Engineer: The target is cytochrome c oxidase assembly factor 6: MGLLSSLGLSSPAPAPPKTTAPDRTTRAKCWESRDLFFTCLDNNQILDSIKDANLAGKKCGSQLKAFERDCASSWVEYFKKRRVQEHKKAQLLAQMEAEGGQQLTAISSEPVSK

The starting minibinder is: KKLSKKEKKKFLKILKKLLKKMKNVSDRQIKQLLEIVENSPDFEEQYEFAVKMVEDGSDIEDIIEAVRFLSEQ

Predicted complex (target, then binder):
């Protein structure tokens, strides 16, 4: 990632937007390669492929190459970050439901007879 | 090392010019994205991410959704 704050000019002048946005076929191919890469990460119990990039490359390098080939680099970064955040949110929700359920059970600790 | 308000305004002006070059982008969508980036706790990262998505030719609504998701971290 670039460091805008380190030299003040770490943000080079942006290139013009590409005139050809990815079409539906290109998006479908990107999503397919993404899913294969994420499935490989799941099979190797790698949650954060950004922090564990060396391990992800070692265990899932061919899938990663396809993912990077089929998706624009900004979307590769986005999907990696999104997967991590979705897992964290699911884990937090599960913890809140367990704690909330315990609290509700304690508050209404009456037997369910019907 | 934190960017000053003047420096942020300079970068937002650059992003605005990029967004105006995109096809099928309204002034409302441009304003919406600039506000999300400006108000992000990680301005530098969100700015760079938005610029990369524009350079990659992403649709404006996809960019807004992605940048908003990351900013709400």

Where do they meet?

Analyst: The binder's third and fourth helices lie against a helical stretch of the target, from Ser74 to Gln85. All structures and outcomes here are computed, not measured. Each step alters the baseline, the best design so far.

Engineer: Take binder Met22 to Ile, Phe49 to Asn and Phe69 to Asp. Met22 has no stable contact, Phe49 rests on target Tyr78, and Phe69 on target Arg82 and Gln85. Is the variant predicted to at least equal the baseline?

Analyst: Yes, it roughly matches it, but isn't kept. The binder shifts, and Asn49 only grazes target Lys81. Asp69 hydrogen-bonds to Tyr78 and forms a salt bridge with Arg82, perhaps offsetting lost aromatic packing.

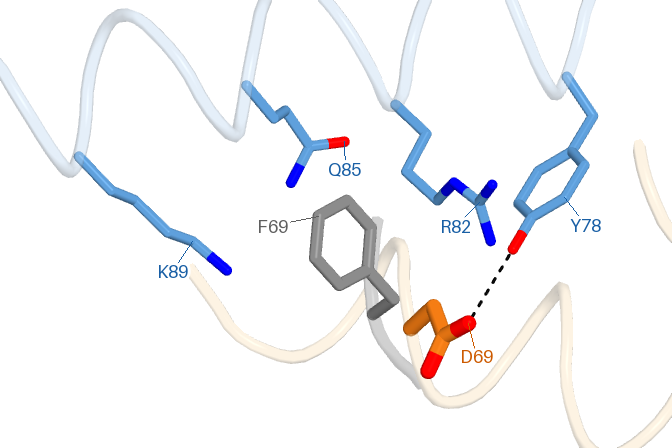
Phe69 to Asp near target Tyr78, Arg82 and Gln85, with the old side chain gray, the new orange and the target blue. Dashes in these pictures mark polar contacts in a single prediction; the discussion ignores those that don't recur across predictions.

Engineer: Say whether Met22 to Phe, Glu55 to Thr and Asp62 to Thr raise predicted binding. Glu55 touches target Pro14, and Asp62 target Trp75.

Analyst: They lower it. No reliable pose emerges, so the cause is unclear.

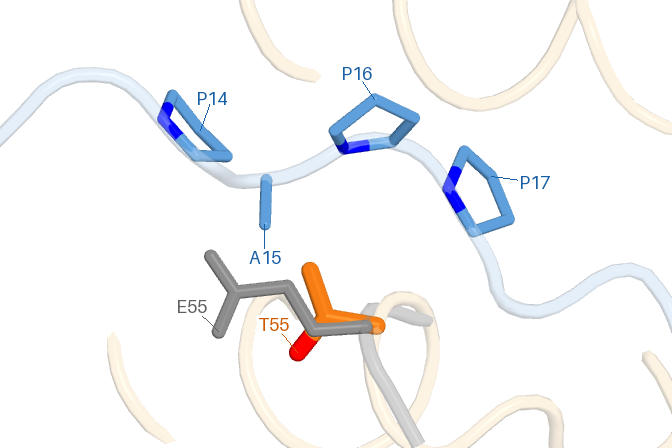
Glu55 to Thr, overlaid on the earlier pose near target Pro14.

Engineer: Should Glu48 to Trp, Val54 to Phe and Glu55 to Val go into affinity maturation? Glu48 touches target Gly2, Glu55 touches Pro14, and Val54 has no partner.

Analyst: They're optional; predicted binding seems unaffected, and the baseline stays. None of the new side chains holds a contact, suggesting the old ones add little.

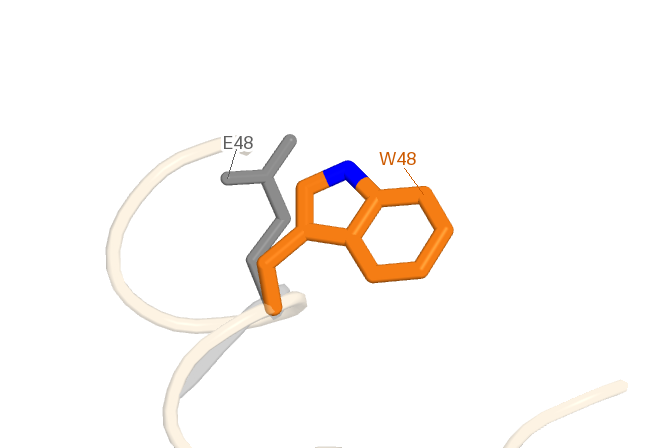
Glu48 to Trp, with no target residue nearby.

Engineer: Can Phe11 to Ile and Lys21 to Val out-bind the baseline? Both sit in the first helix, without lasting target contacts.

Analyst: No, the prediction is a tie, so neither is kept. Val21 merely brushes target Pro17, probably too lightly to matter.

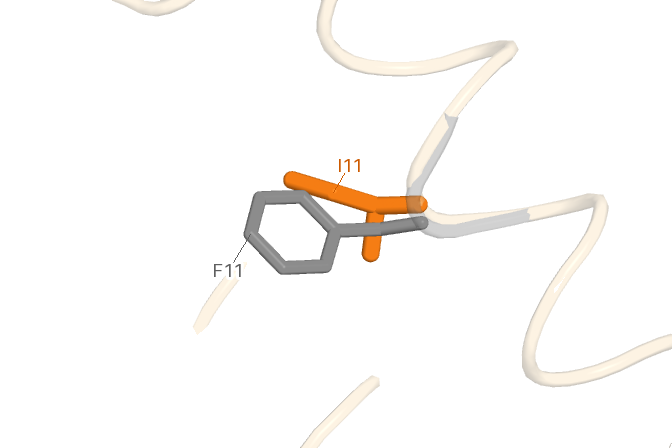
Phe11 to Ile, with no target residue in range.

Engineer: Do Lys21 to Arg and Gln73 to Ser at least match the baseline? Of the two, only Gln73 touches the target, at Gln85.

Analyst: Yes, they're predicted to match it, without replacing it. Ser73 still meets Gln85 and Arg21 finds no partner, so little seems to change.

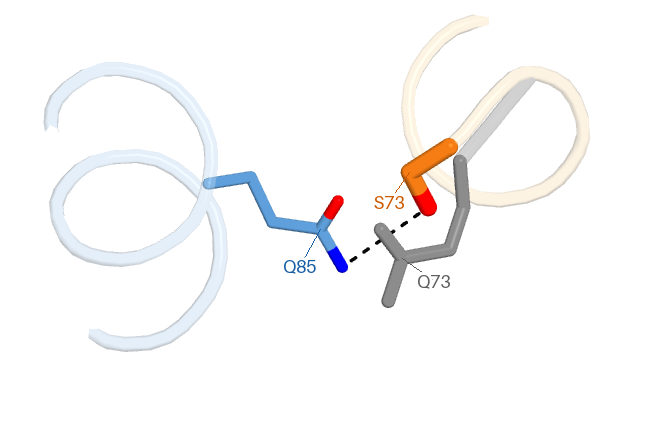
Gln73 to Ser beside target Gln85.

Engineer: Say whether Glu44 to Ser and Asp56 to Lys raise binding. Glu44 has no partner, while Asp56 touches target Ala72 and hydrogen-bonds to target Ser74, including its backbone.

Analyst: They sharply lower predicted binding, leaving no trustworthy pose. Lysine's side chain cannot accept hydrogen bonds as aspartate's does, a plausible cause, though Ser44 comes with it.

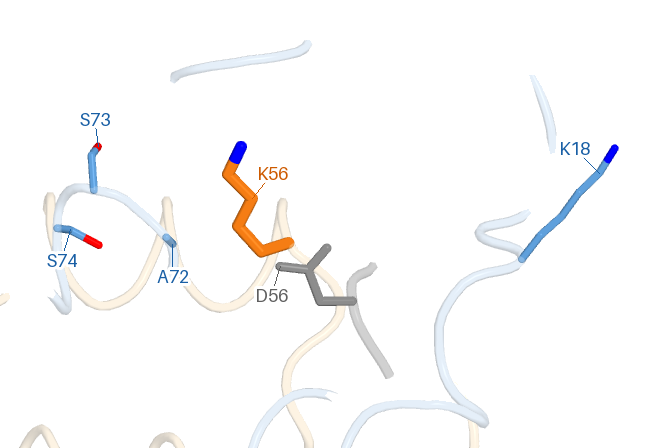
Asp56 to Lys near target Ala72, Ser73 and Ser74.

Engineer: Should Leu18 to Trp, Asp56 to Ser and Phe69 to Tyr advance? Leu18 rests on target Pro14, Asp56 holds Ser74, and Phe69 meets Arg82 and Gln85.

Analyst: No; they seem to undermine predicted binding, and the pose is uncertain. Serine may be too short to replace Asp56, but no swap is isolated.

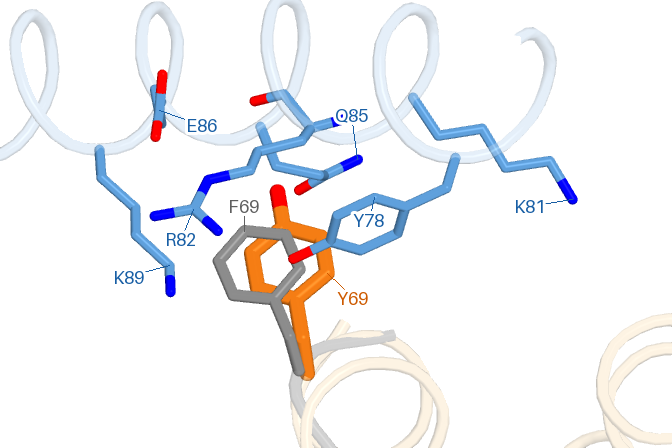
Phe69 to Tyr, overlaid on the earlier pose near target Arg82 and Gln85.

Engineer: Can Glu48 to Tyr and Ala66 to Glu out-bind the baseline? Glu48 touches target Gly2, and Ala66 sits against target Trp75 and Tyr78.

Analyst: No, the prediction falls far short, with no dependable pose. Position 48 has already tolerated bulky tryptophan, so I suspect the larger, charged Glu66 fits badly against those rings.

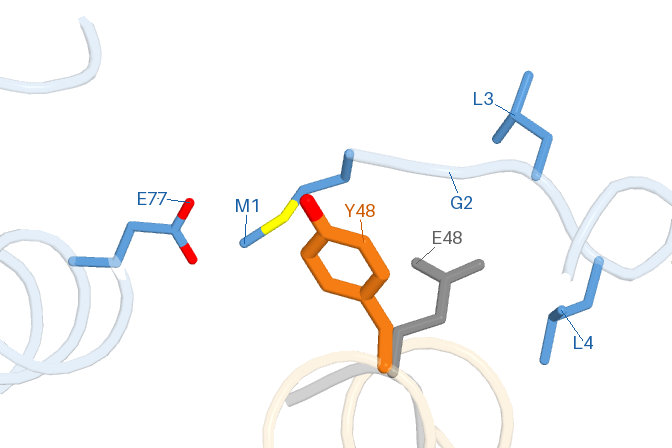
Glu48 to Tyr, overlaid on the earlier pose near target Gly2 and Leu3.

Engineer: Do Glu48 to Ile and Met53 to Ile at least equal the baseline? Glu48 touches Gly2, and Met53 lies on target Ser74, Trp75 and Tyr78.

Analyst: Yes, they're predicted to surpass it by far, and become the baseline. The binder repositions: Ile53 keeps Ser74 and Trp75, Ile48 has no steady partner, and binder Ser58 loses its hydrogen bond to Trp75. These contacts don't explain the gain.

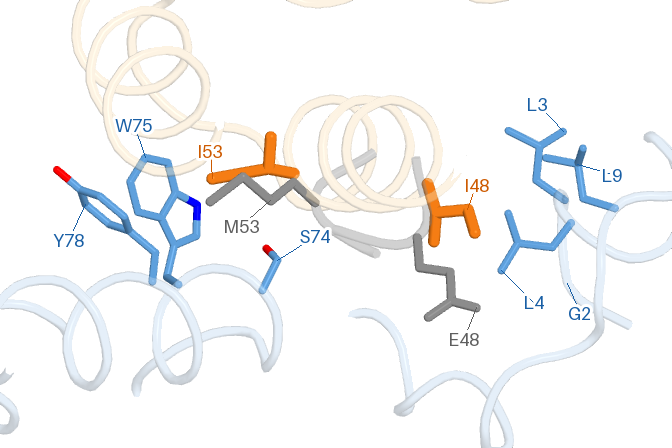
Met53 to Ile and Glu48 to Ile, with target Leu3, Ser74, Trp75 and Tyr78.

Engineer: Say whether the loop swaps Ser58 to Gln and Asp59 to Ser raise binding. Ser58 touches target Trp75, and Asp59 forms a salt bridge with target Arg27.

Analyst: They don't; predicted binding drops steeply. Gln58 reaches target Trp31 as well as Trp75, but Ser59 loses Arg27. The missing charge pair may outweigh the extra packing.

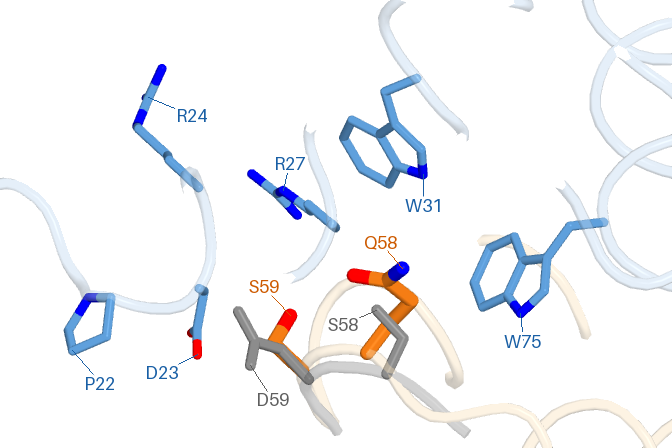
Ser58 to Gln and Asp59 to Ser near target Arg27, Trp31 and Trp75.

Engineer: Should Ile53 to Phe and Val67 to Tyr go forward? Ile53 touches target Ser74 and Trp75; Val67 has no partner.

Analyst: No; they seem to undermine predicted binding badly. Both new rings reach target Tyr78, while binder Phe69 loses it and Asp56 loses its bond to Ser74's backbone. Crowding around Tyr78 may be responsible.

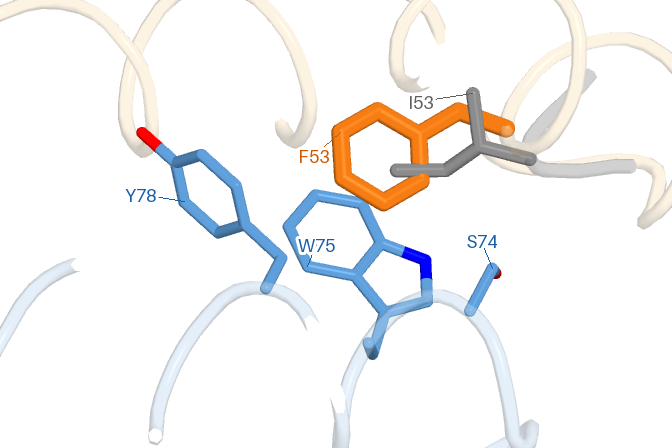
Ile53 to Phe against target Ser74, Trp75 and Tyr78.

Engineer: Can Ile48 to Phe, Lys52 to Trp and Ala66 to Met out-bind the baseline? Ile48 is unpartnered, Lys52 grazes target Ser74, and Ala66 meets Trp75 and Tyr78.

Analyst: No, the prediction falls far short and offers no credible pose. Ala66 is again enlarged, hinting at limited room, though the other swaps could contribute.

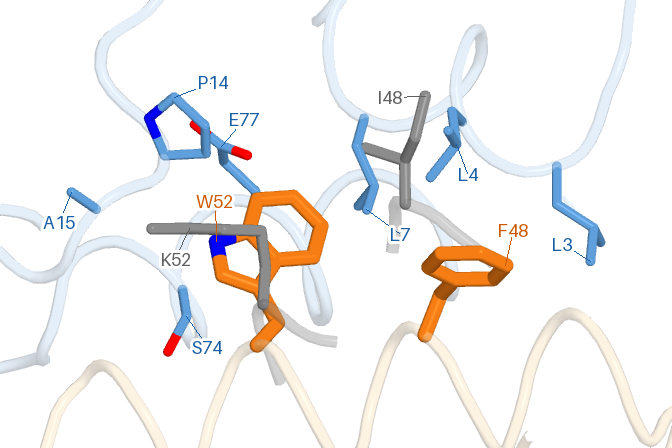
Lys52 to Trp and Ile48 to Phe near target Leu3, Leu7 and Ser74.

Engineer: Do Ile48 to Asp and Gly57 to Met at least match the baseline? Ile48 has no partner, and Gly57's backbone hydrogen-bonds to target Trp75.

Analyst: No, they're predicted to fall far below it. Met57 touches target Thr20 instead, and Asp48 finds nothing. The loop may need glycine's flexibility, or position 48 may do better uncharged.

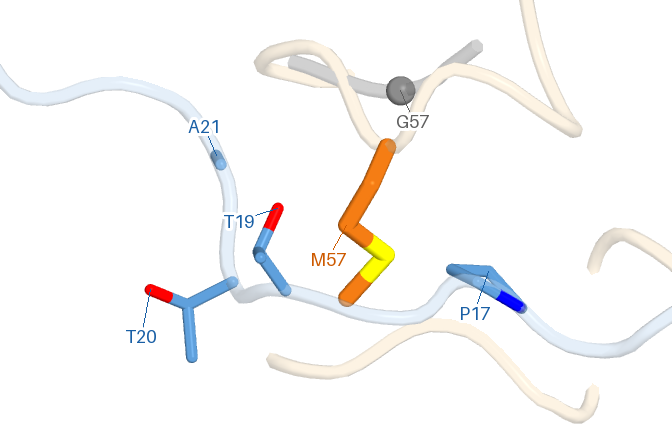
Gly57 to Met near target Thr20 and Ala21.

Engineer: Say whether Phe49 to Tyr and Ile53 to Phe raise binding. Phe49 now touches target Ser74, Glu77 and Tyr78; Ile53 touches Ser74 and Trp75.

Analyst: They do in the prediction, and both join the baseline. Tyr49 trades Ser74 for target Lys81, and Phe53 adds Tyr78. Binder Ser58 regains its Trp75 hydrogen bond, Glu45 reaches Lys81, and Asp62 reaches Arg27. Phe53 fared badly alongside Tyr67, so its value probably depends on its neighbors.

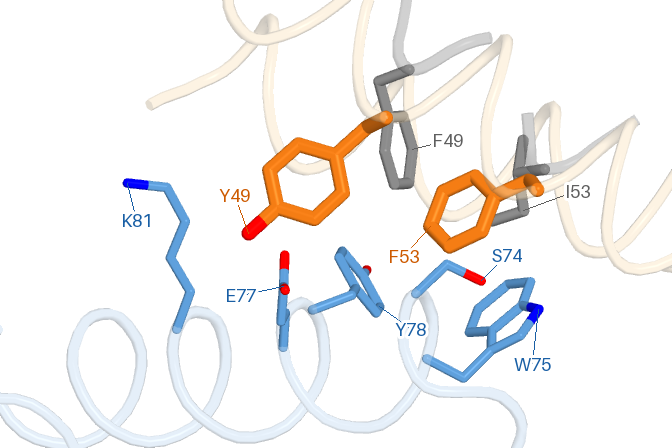
Phe49 to Tyr and Ile53 to Phe against target Trp75, Tyr78 and Lys81.

Engineer: Should Lys1 to Ser, Glu55 to Ile and Leu70 to Phe go into maturation? Lys1 is unpartnered, Glu55 touches target Pro14, and Leu70 touches Tyr78 and Lys81.

Analyst: Yes; they seem to boost predicted binding, and all enter the baseline. Ser1 stays free, Ile55 skims target Leu9, and Phe70 extends to Arg82 and Gln85. Its broader packing may explain the gain despite some neighboring contacts loosening, though it isn't tested alone.

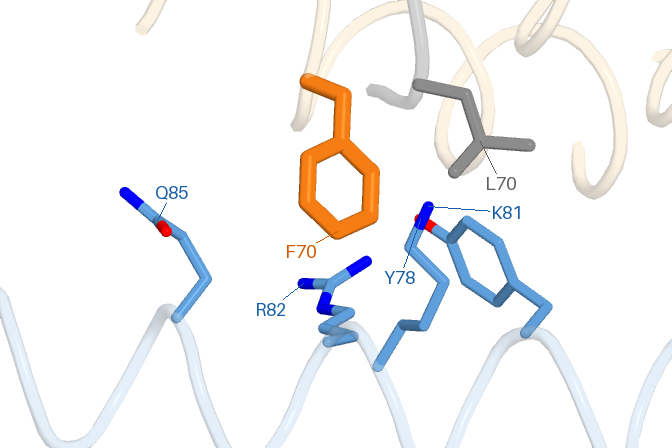
Leu70 to Phe against target Tyr78, Lys81, Arg82 and Gln85.

Engineer: Can Asp42 to Ala and Glu45 to Leu out-bind the baseline? Asp42 has no partner, and Glu45 forms a salt bridge with target Lys81.

Analyst: No, they're predicted to fall far short, with no settled pose. Leucine cannot pair with lysine's charge, which is one likely cause.

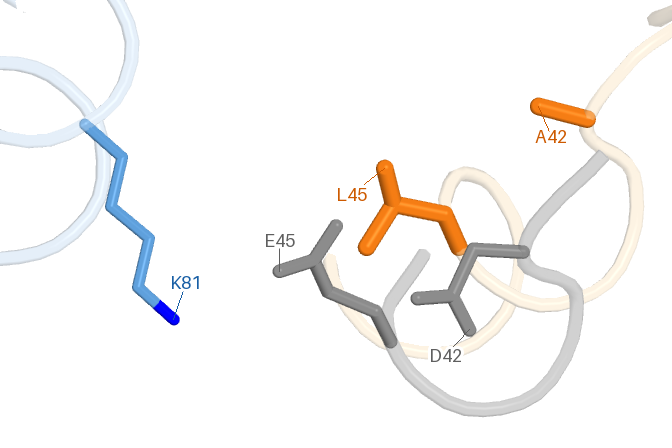
Glu45 to Leu and Asp42 to Ala, with target Lys81.

Engineer: Do Glu44 to Asp, Glu45 to Leu and Asp56 to Met at least equal the baseline? Glu44 touches target Leu3, Glu45 pairs with Lys81, and Asp56 holds Ala72 and Ser74.

Analyst: No, predicted binding is far weaker and the pose unresolved. Two polar anchors are replaced together, and either loss could matter.

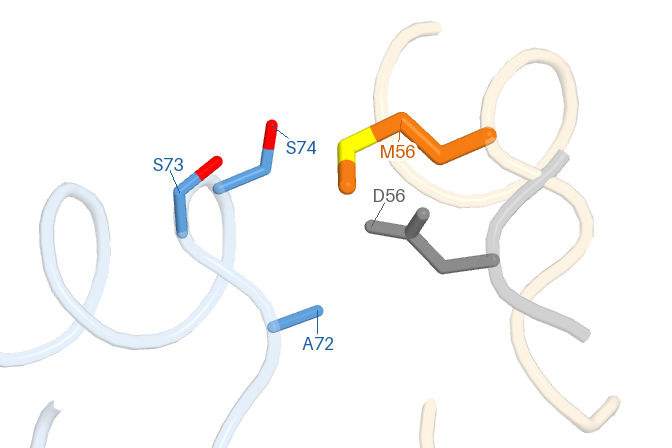
Asp56 to Met near target Ala72, Ser73 and Ser74.

Engineer: Which design is best overall?

Analyst: The one carrying Ser1, Ile48, Tyr49, Phe53, Ile55 and Phe70. It has a confidently modelled interface and is predicted to bind far better than the start: SKLSKKEKKKFLKILKKLLKKMKNVSDRQIKQLLEIVENSPDFEEQYIYAVKFVIDGSDIEDIIEAVRFFSEQ

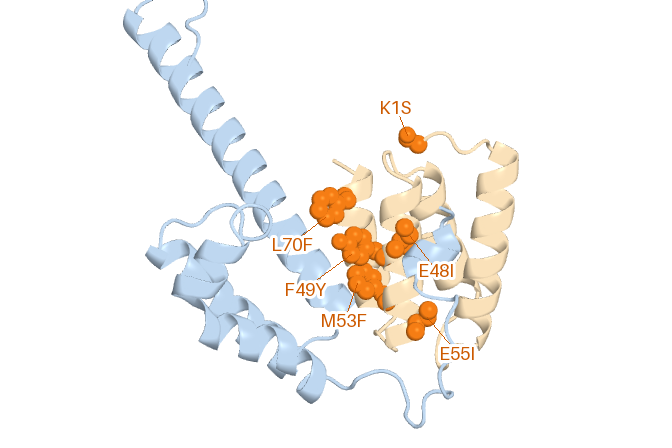
The final complex, target pale blue and binder pale orange, with changed side chains as orange spheres.

Engineer: What does this target want from a binder?

Analyst: The predictions favor aromatic side chains at binder positions 49, 53 and 70 around target Tyr78, with Phe53 also covering Trp75 and a small Ala66 against both rings. Hydrophobic Ile48 suits target Leu3 and Leu7, which it meets in the final model.

Around that core, they favor acids: binder Glu45 for target Lys81, Asp56 for Ser74, and Asp59 or Asp62 near Arg27. They also favor keeping the Gly57 and Ser58 loop beside Trp75.

Variants that enlarge Ala66, replace Asp56 or Glu45, alter that loop or put tyrosine at 67 all fare worse, so these are changes to avoid. Because the swaps come in groups, each position's role remains an inference.